Shaping a minibinder against phosphoglycolate phosphatase

The starting design is a 64-residue minibinder that lays two helices across phosphoglycolate phosphatase from Planctomycetota.

Target sequence: MCYHSALMHRAILFDLDGVLVDTYEVWFQLLNEVALRQGYPAIDAEAYRKSWGQGIEVDVSLYYKRHTVEQIRDEYGRYYGDFLHHLKVIEGAEKTLKSIGLPKAVITNSPKGLAQRALSLAKLDSYFATVVGCDEVPRSKPAPDGILKACERLGVAPSETVMIGDSRFDEGAAKAAGTGFRWFTSFAELKI

Starting binder: MKLPEDSPEYQEALAAFRAVMQAQFESTLPYWREAGNDEEEFREMWAEILDDFEEVFRENHLER

This is the structural model for those sequences.
Amino acid sequence: MCYHSALMHRAILFDLDGVLVDTYEVWFQLLNEVALRQGYPAIDAEAYRKSWGQGIEVDVSLYYKRHTVEQIRDEYGRYYGDFLHHLKVIEGAEKTLKSIGLPKAVITNSPKGLAQRALSLAKLDSYFATVVGCDEVPRSKPAPDGILKACERLGVAPSETVMIGDSRFDEGAAKAAGTGFRWFTSFAELKI
Amino acid sequence: MKLPEDSPEYQEALAAFRAVMQAQFESTLPYWREAGNDEEEFREMWAEILDDFEEVFRENHLER
Repeated sequence: MCYHSALMHRAILFDLDGVLVDTYEVWFQLLNEVALRQGYPAIDAEAYRKSWGQGIEVDVSLYYKRHTVEQIRDEYGRYYGDFLHHLKVIEGAEKTLKSIGLPKAVITNSPKGLAQRALSLAKLDSYFATVVGCDEVPRSKPAPDGILKACERLGVAPSETVMIGDSRFDEGAAKAAGTGFRWFTSFAELKI
Repeated sequence: MKLPEDSPEYQEALAAFRAVMQAQFESTLPYWREAGNDEEEFREMWAEILDDFEEVFRENHLER
């Protein structure tokens, strides 16, 4: 019989959009700007709400089928900054991050460069040992690729970590990686 | 541009969308299984995602 002291986590993994920063309006405006510029139908608010948390591959298949993932990623990069004034820092994010003495990582279906811009604007970037963007892995969440890459970088096993996310894609990725999962609603209610 | 439901263009777009979703399902399932999770739970989660996204697809592509 072997007992582990690993009942405590060795690292904490965070989703970005909807957890650390409120970028719901940022992405809604951006998706529609790209649709407008490239001659696609406008994306209504209900459709956007139902698709929140998907990867860029799904964005392409739902909204931009005449373009490649690479082309749409480039469009996002070109116009993302125009909508960053809508970004809000999630209440309690910095206080909570300061209180966690463990290594922390961001795992996002956003491109790394855009994620880093959002974190820098929110003044949260220094709390994370690594940020894994969707462009660094073959498959977006709910595939486990980003979590596995973060664990590799941190030198921890997935079973020694917990993913904090606000979407079924985060939960799917965590379960696929063998990582713990906590549904995010607010930092006031978060229990690690 | 929105399309009539019976048009070849709409049906081709729908099939391409479904192929993307199927590929994501198939690429993730082996990891879910290897991690020791309940495969039926994954299928149920995916079915809910598919229901939502097919509705989104119709709203974005289907002529009223």

The first helix runs from the target's Lys65 and Leu62 to its Pro144 and Ala176. The second returns past target Arg168 and Phe169 toward Lys50 and Tyr63. These structures and all the binding effects are model predictions, so experiments might tell a different story. Each round changes the template, the best design so far, and residues belong to the binder unless assigned to the target.

The first round pairs Q24W with F53T. Gln24 grazes target Glu57 and Val58, while Phe53 rests against target Ser51, Gln54, Val58 and Phe169. Is predicted binding better or worse? Worse. Trp24 reaches target Arg139, Ser140 and Pro142, but Thr53 makes little contact and the first helix loses its hold on target Val58 through Met21, as well as on Ser61 and Lys65. Those losses may outweigh the new reach.

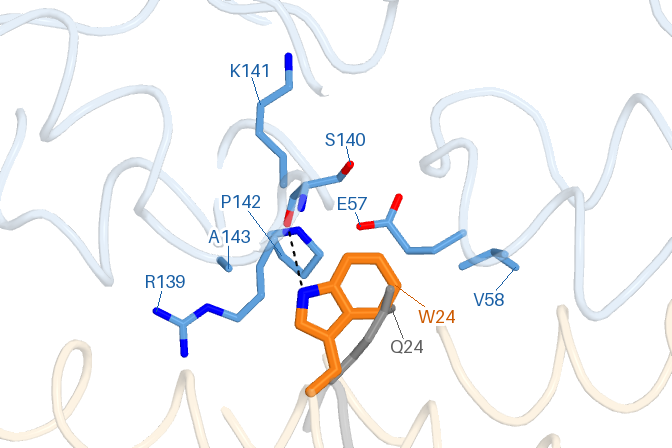
Q24W near target Val58, Arg139, Ser140 and Pro142, with the old side chain gray, the new one orange and target residues blue. Each close-up shows one of several predicted models, with close polar atoms joined by dashes; the text counts only contacts that most of the models share.

M1Q changes a terminal methionine that only brushes target Pro41. Does it undermine the template's predicted binding? No, it keeps pace. Gln1 lies just as loosely by target Gly39 and Pro41, and the template stays.

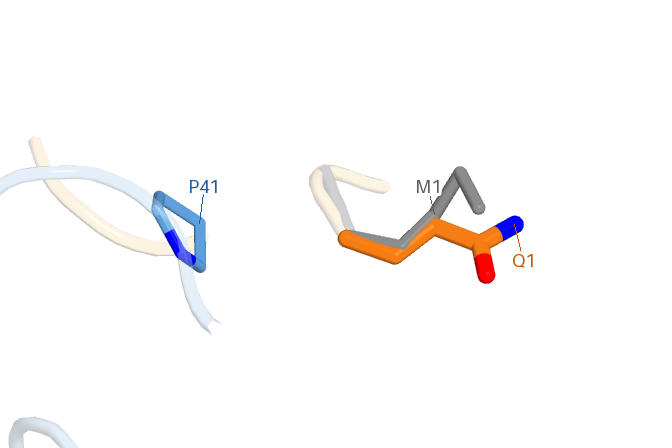
M1Q beside target Pro41.

Now M1Q comes with F53N, replacing the ring that sits among target Ser51, Gln54, Val58 and Phe169. Is the modelled binder stronger or weaker? Stronger, and both replacements enter the template. Asn53 hydrogen-bonds to target Gln54 and touches Leu62, while Gln24 gains a hydrogen bond to target Glu57. Since M1Q alone made no difference, Asn53 probably deserves the credit, its small amide suiting a partly polar site.

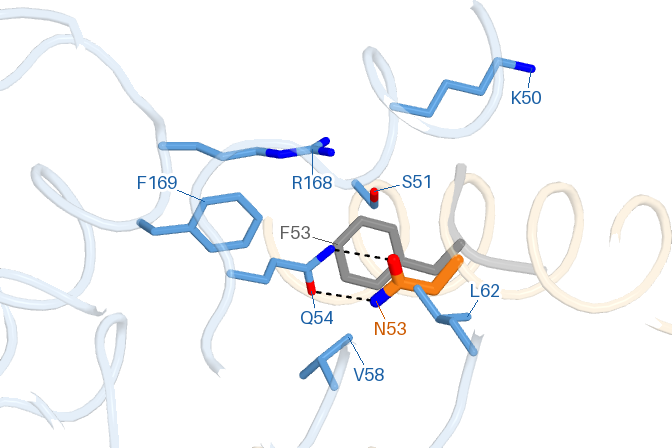
F53N among target Ser51, Gln54, Val58, Leu62 and Phe169.

A35E and E41M alter an alanine skimming target Lys175, Ala176 and Gly178, and a glutamate salt-bridged to that same lysine. What happens to computed binding? It weakens. Glu35 meets target Ala177 and Gly178, and Met41 still touches the lysine but cannot pair with its charge. Trp32 also leaves target Gly172. The missing salt bridge is a plausible cause, though either edit could contribute.

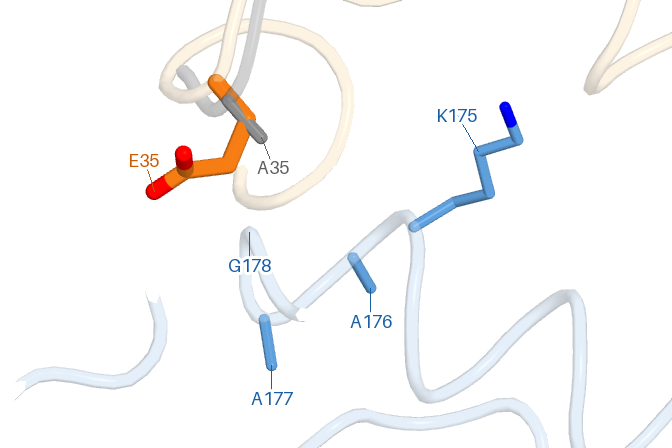
A35E beside target Lys175 through Gly178.

Next come N37D and W46V. Asn37, in the connecting loop, hydrogen-bonds to the backbone of target Lys175, and Trp46 starts out against target Pro142. Is this a predicted improvement? No, it is a large step backward, and the binder can no longer be placed reliably. Aspartate lacks asparagine's hydrogen-bond donor and valine removes much of a bulky side chain, but there are no dependable contacts to show which matters.

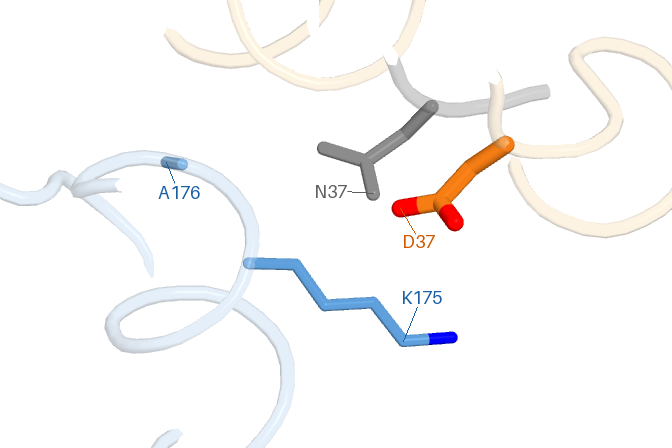
N37D with target Lys175 and Ala176.

A35F and F57I replace two residues at the margins, Ala35 near target Ala176 and Phe57 near target Ser61 and Leu62. Does modelled binding get better or worse? Worse. Phe35 lies against target residues 176 to 178 and Ile57 against target Leu62, but Val20 and Thr28 lose their contacts. Extra bulk at the edge may shift the first helix.

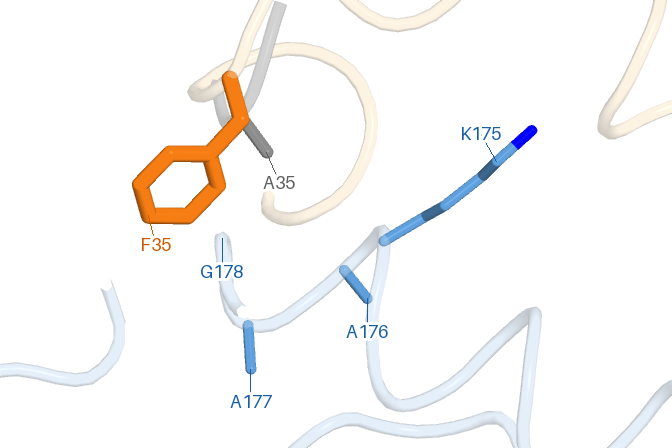
A35F alongside target Lys175 through Gly178.

V20L, M45F and N60Q arrive together. Val20 touches target Glu57 and Ser61, Met45 target Gly172, and Asn60 target Tyr63. Do they undermine the template's predicted binding? No, they build on it, and all are carried forward. Leu20 keeps the Glu57 contact and Gln60 the Tyr63 contact, while Phe45 spreads across target Pro142, Arg168 and Gly172. A flat ring plausibly covers that surface well, although the gain belongs to the trio.

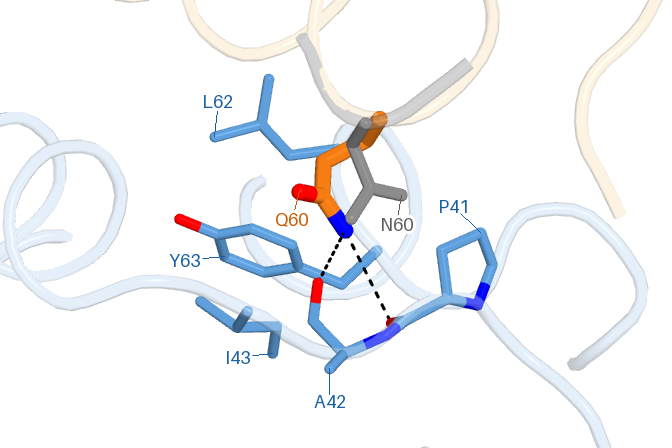
N60Q near target Pro41, Ala42 and Tyr63.

H61N replaces a histidine that hydrogen-bonds to the backbone of target Ser61 and Leu62 and leans on Lys65. Should we expect a stronger or weaker binder? Stronger, so Asn61 joins the template. It keeps the bond to Leu62 and forms one with Lys65, while Leu20 settles against target Val58. The compact amide seems well suited to donating and accepting hydrogen bonds here.

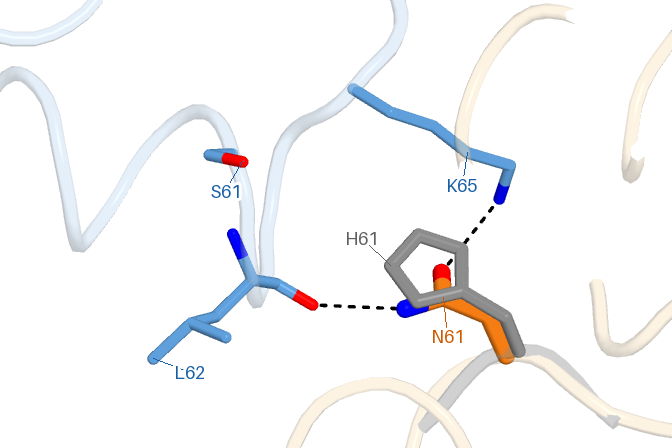
H61N with target Ser61, Leu62 and Lys65.

Q24R and E59A change the glutamine bonded to target Glu57 and a glutamate with no lasting target contact. What is the predicted consequence for binding? Essentially none, and the template stays. Arg24 hydrogen-bonds to target Gln54 and touches Val58, perhaps an even trade, while Ala59 remains uninvolved.

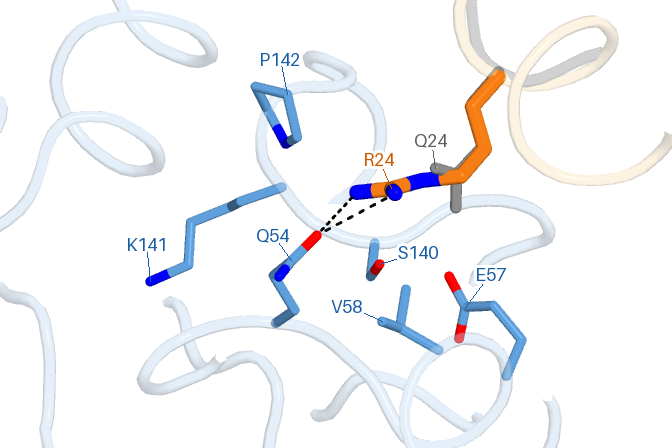
Q24R near target Gln54, Glu57 and Val58.

D52W, N53L and E55S all fall on the second helix. Asp52 and Glu55 form salt bridges with target Arg168 and Lys50, and Asn53 bonds to target Gln54. Is the variant a modelled improvement? No, it is a step back. Trp52 leans on the arginine, Leu53 meets target Ser51, and Ser55 hardly reaches the lysine. Nonpolar contact apparently fails to make up for the lost polar pairings.

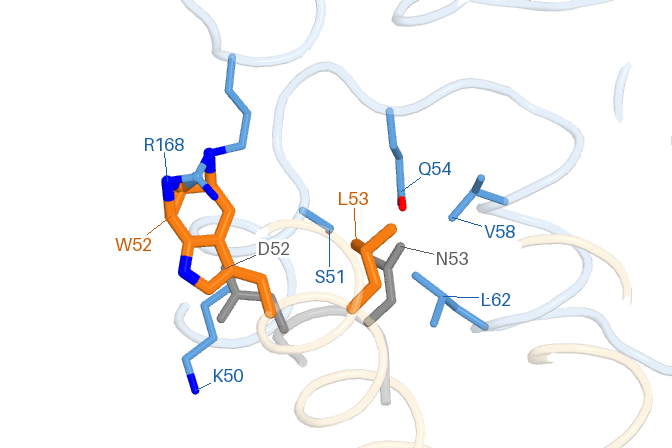
N53L and D52W near target Lys50, Ser51, Gln54 and Arg168.

A13V enlarges an alanine resting against target Lys65. Is computed binding better or worse? Neither; it looks about equal. Val13 touches the same lysine and finds no new partner, and the template keeps alanine.

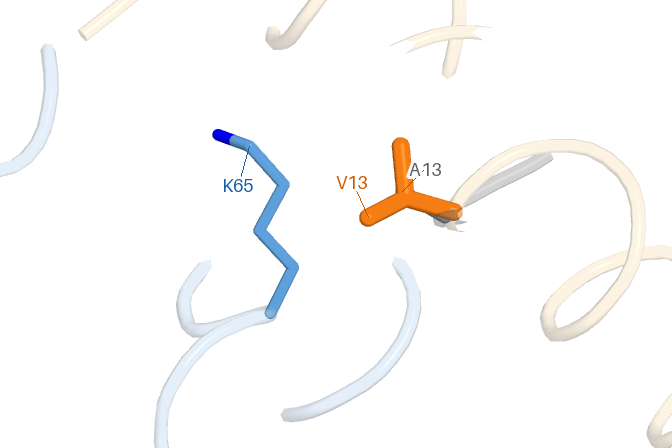
A13V beside target Lys65.

E48K reverses a charge in glancing contact with target Arg168. Does that undermine predicted binding? No, it holds level, leaving the template unchanged. Lys48 stays equally peripheral, probably too loosely placed for its charge to matter.

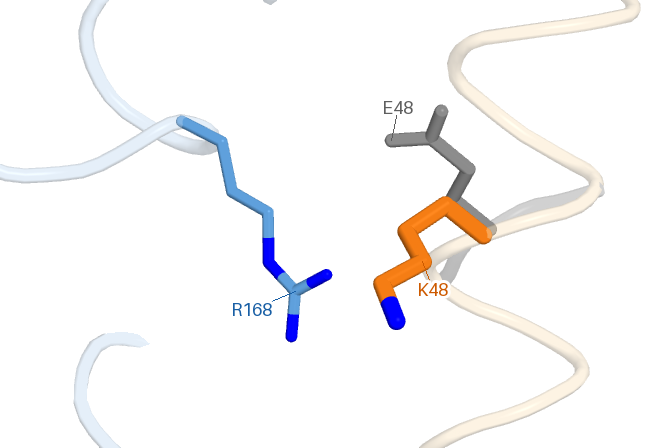
E48K near target Arg168.

N53H and F57L replace the asparagine bonded to target Gln54 and the ring skirting target Ser61 and Leu62. Is the modelled binder stronger or weaker? Weaker. His53 retains the hydrogen bond and both new residues touch target Leu62, but Asn61 loses its bond to that leucine's backbone. Crowding may be responsible, and a bond to Gln54 evidently does not guarantee a good fit.

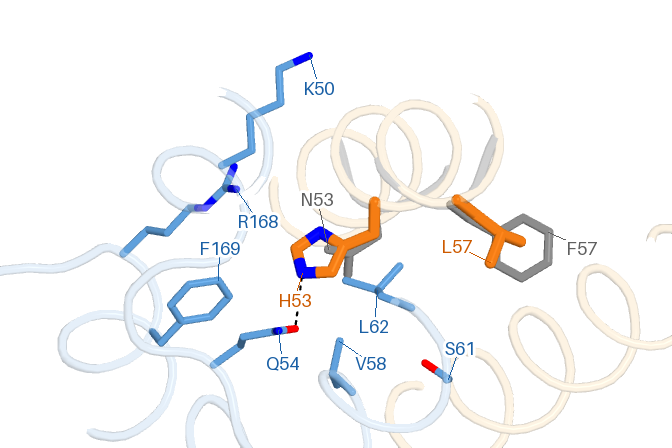
N53H and F57L around target Gln54, Ser61 and Leu62.

Next are I49Q and Q60K. Ile49 sits against target Arg168 and Phe169, while Gln60 touches target Tyr63 and now bonds to the backbone of Pro41 and Ala42. What happens to expected binding? It weakens. Gln49 bonds to the backbone of target Lys50, and Lys60 gains a salt bridge with target Asp44 but loses the Pro41 bond. Asp52's bridge to target Arg168 breaks and Phe45 leaves target Gly172, suggesting that the new pairings disturb established ones.

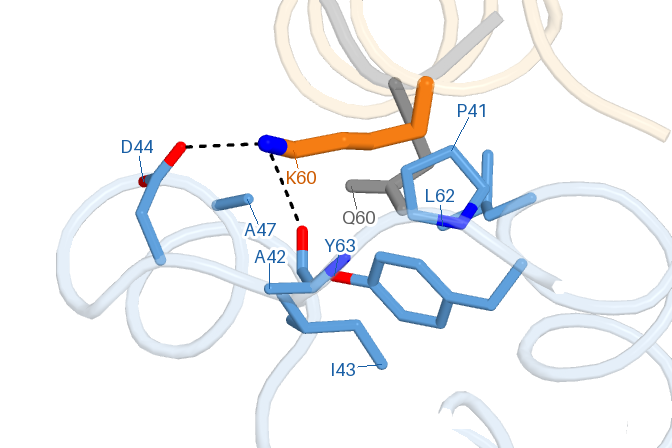
Q60K near target Pro41, Ala42, Asp44 and Tyr63.

Q1V, L20D and D52I change the loose terminus near target Pro41, the leucine against target Glu57 and Val58, and the aspartate paired with target Arg168. Is this a predicted improvement? No, it is far worse. Val1 stays peripheral, Asp20 bonds to target Ser61, and Ile52 turns to target Lys50. The Arg168 salt bridge and Gln24's bond to Glu57 both vanish. Placing an acid near Glu57 while removing one from Arg168 is probably doubly costly.

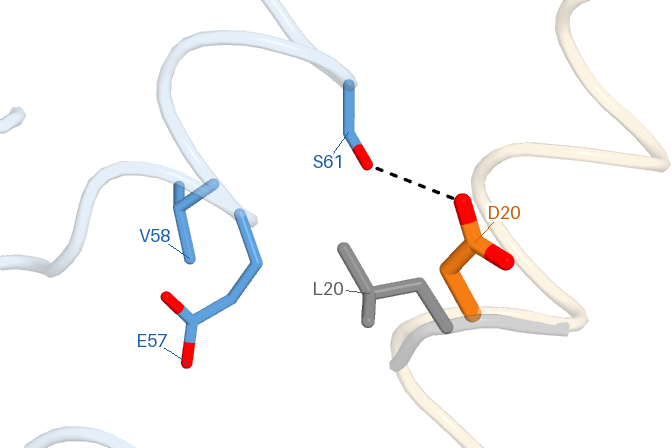
L20D with target Glu57, Val58 and Ser61.

I49E, on its own, puts an acid where isoleucine meets target Arg168 and Phe169. Is modelled binding better or worse? Worse. Glu49 keeps both contacts and adds a salt bridge to the arginine, yet Phe45 loses target Gly172. The bridge may not repay the cost of shielding a charge from water beside an aromatic ring.

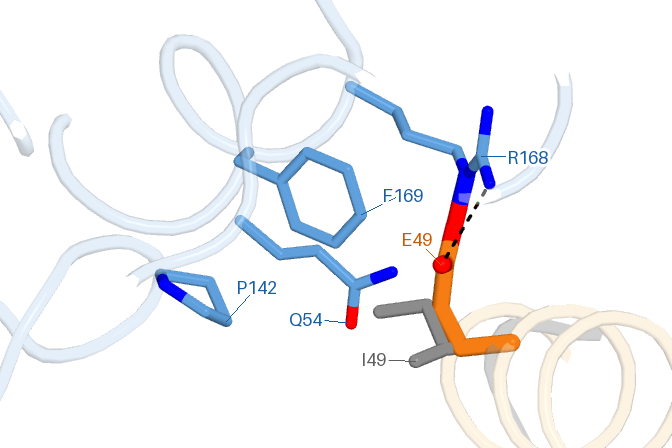
I49E beside target Arg168 and Phe169.

I49T and F57M revisit that isoleucine, against target Arg168 and Phe169, and the phenylalanine grazing target Ser61 and Leu62. Do they undermine predicted binding? Yes, they do. Thr49 hydrogen-bonds to the arginine and Met57 contacts the leucine, but Phe17 and Leu20 lose target Leu62 and Val58, respectively. Like the other polar replacements at 49, threonine may be a poor substitute for hydrocarbon, though Met57 could share the blame.

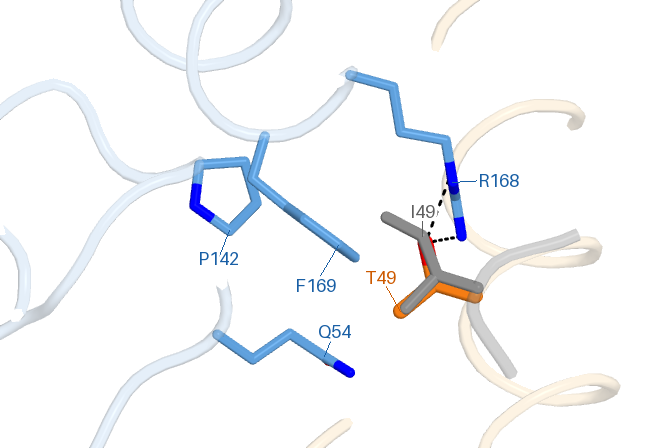
I49T near target Arg168 and Phe169.

The best design overall is the template carrying M1Q, V20L, M45F, F53N, N60Q and H61N. It is predicted to bind far better than the starting design, with a confidently modelled interface.

Final binder: QKLPEDSPEYQEALAAFRALMQAQFESTLPYWREAGNDEEEFREFWAEILDDNEEVFREQNLER

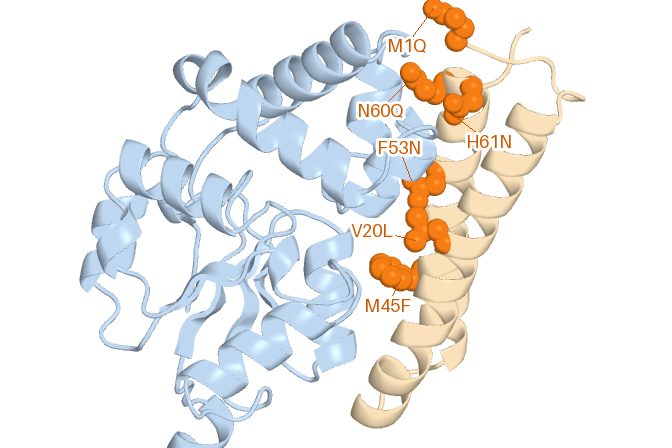
The final complex, with the target pale blue, the binder pale orange and side chains that differ from the start shown as orange spheres.

The predictions favor nonpolar side chains at several anchor points: Phe45 and Ile49 over the target's Pro142, Arg168, Phe169 and Gly172, and Phe17, Leu20 and Val56 around its Val58 and Leu62. Tyr31 and Trp32 cover the far end, near target Pro144 and Lys175. Between and beyond these, they favor neutral amides: Asn53 for target Gln54, Asn61 for target Leu62 and Lys65, Gln60 for the backbone of target Pro41 and Ala42, and Asn37 for that of Lys175. Acids at 41, 52 and 55 answer the target's Lys175, Arg168 and Lys50.

Positions 1, 13, 48 and 59 tolerate at least some change. The predictions discourage polar residues at 49 and, less certainly because the edits came in company, an acid at 20, larger residues at 35, losing the salt bridges, replacing Phe57, or changing Asn37 and Trp46 together. On this target, a new contact tends not to help the modelled binding when it displaces those already in place.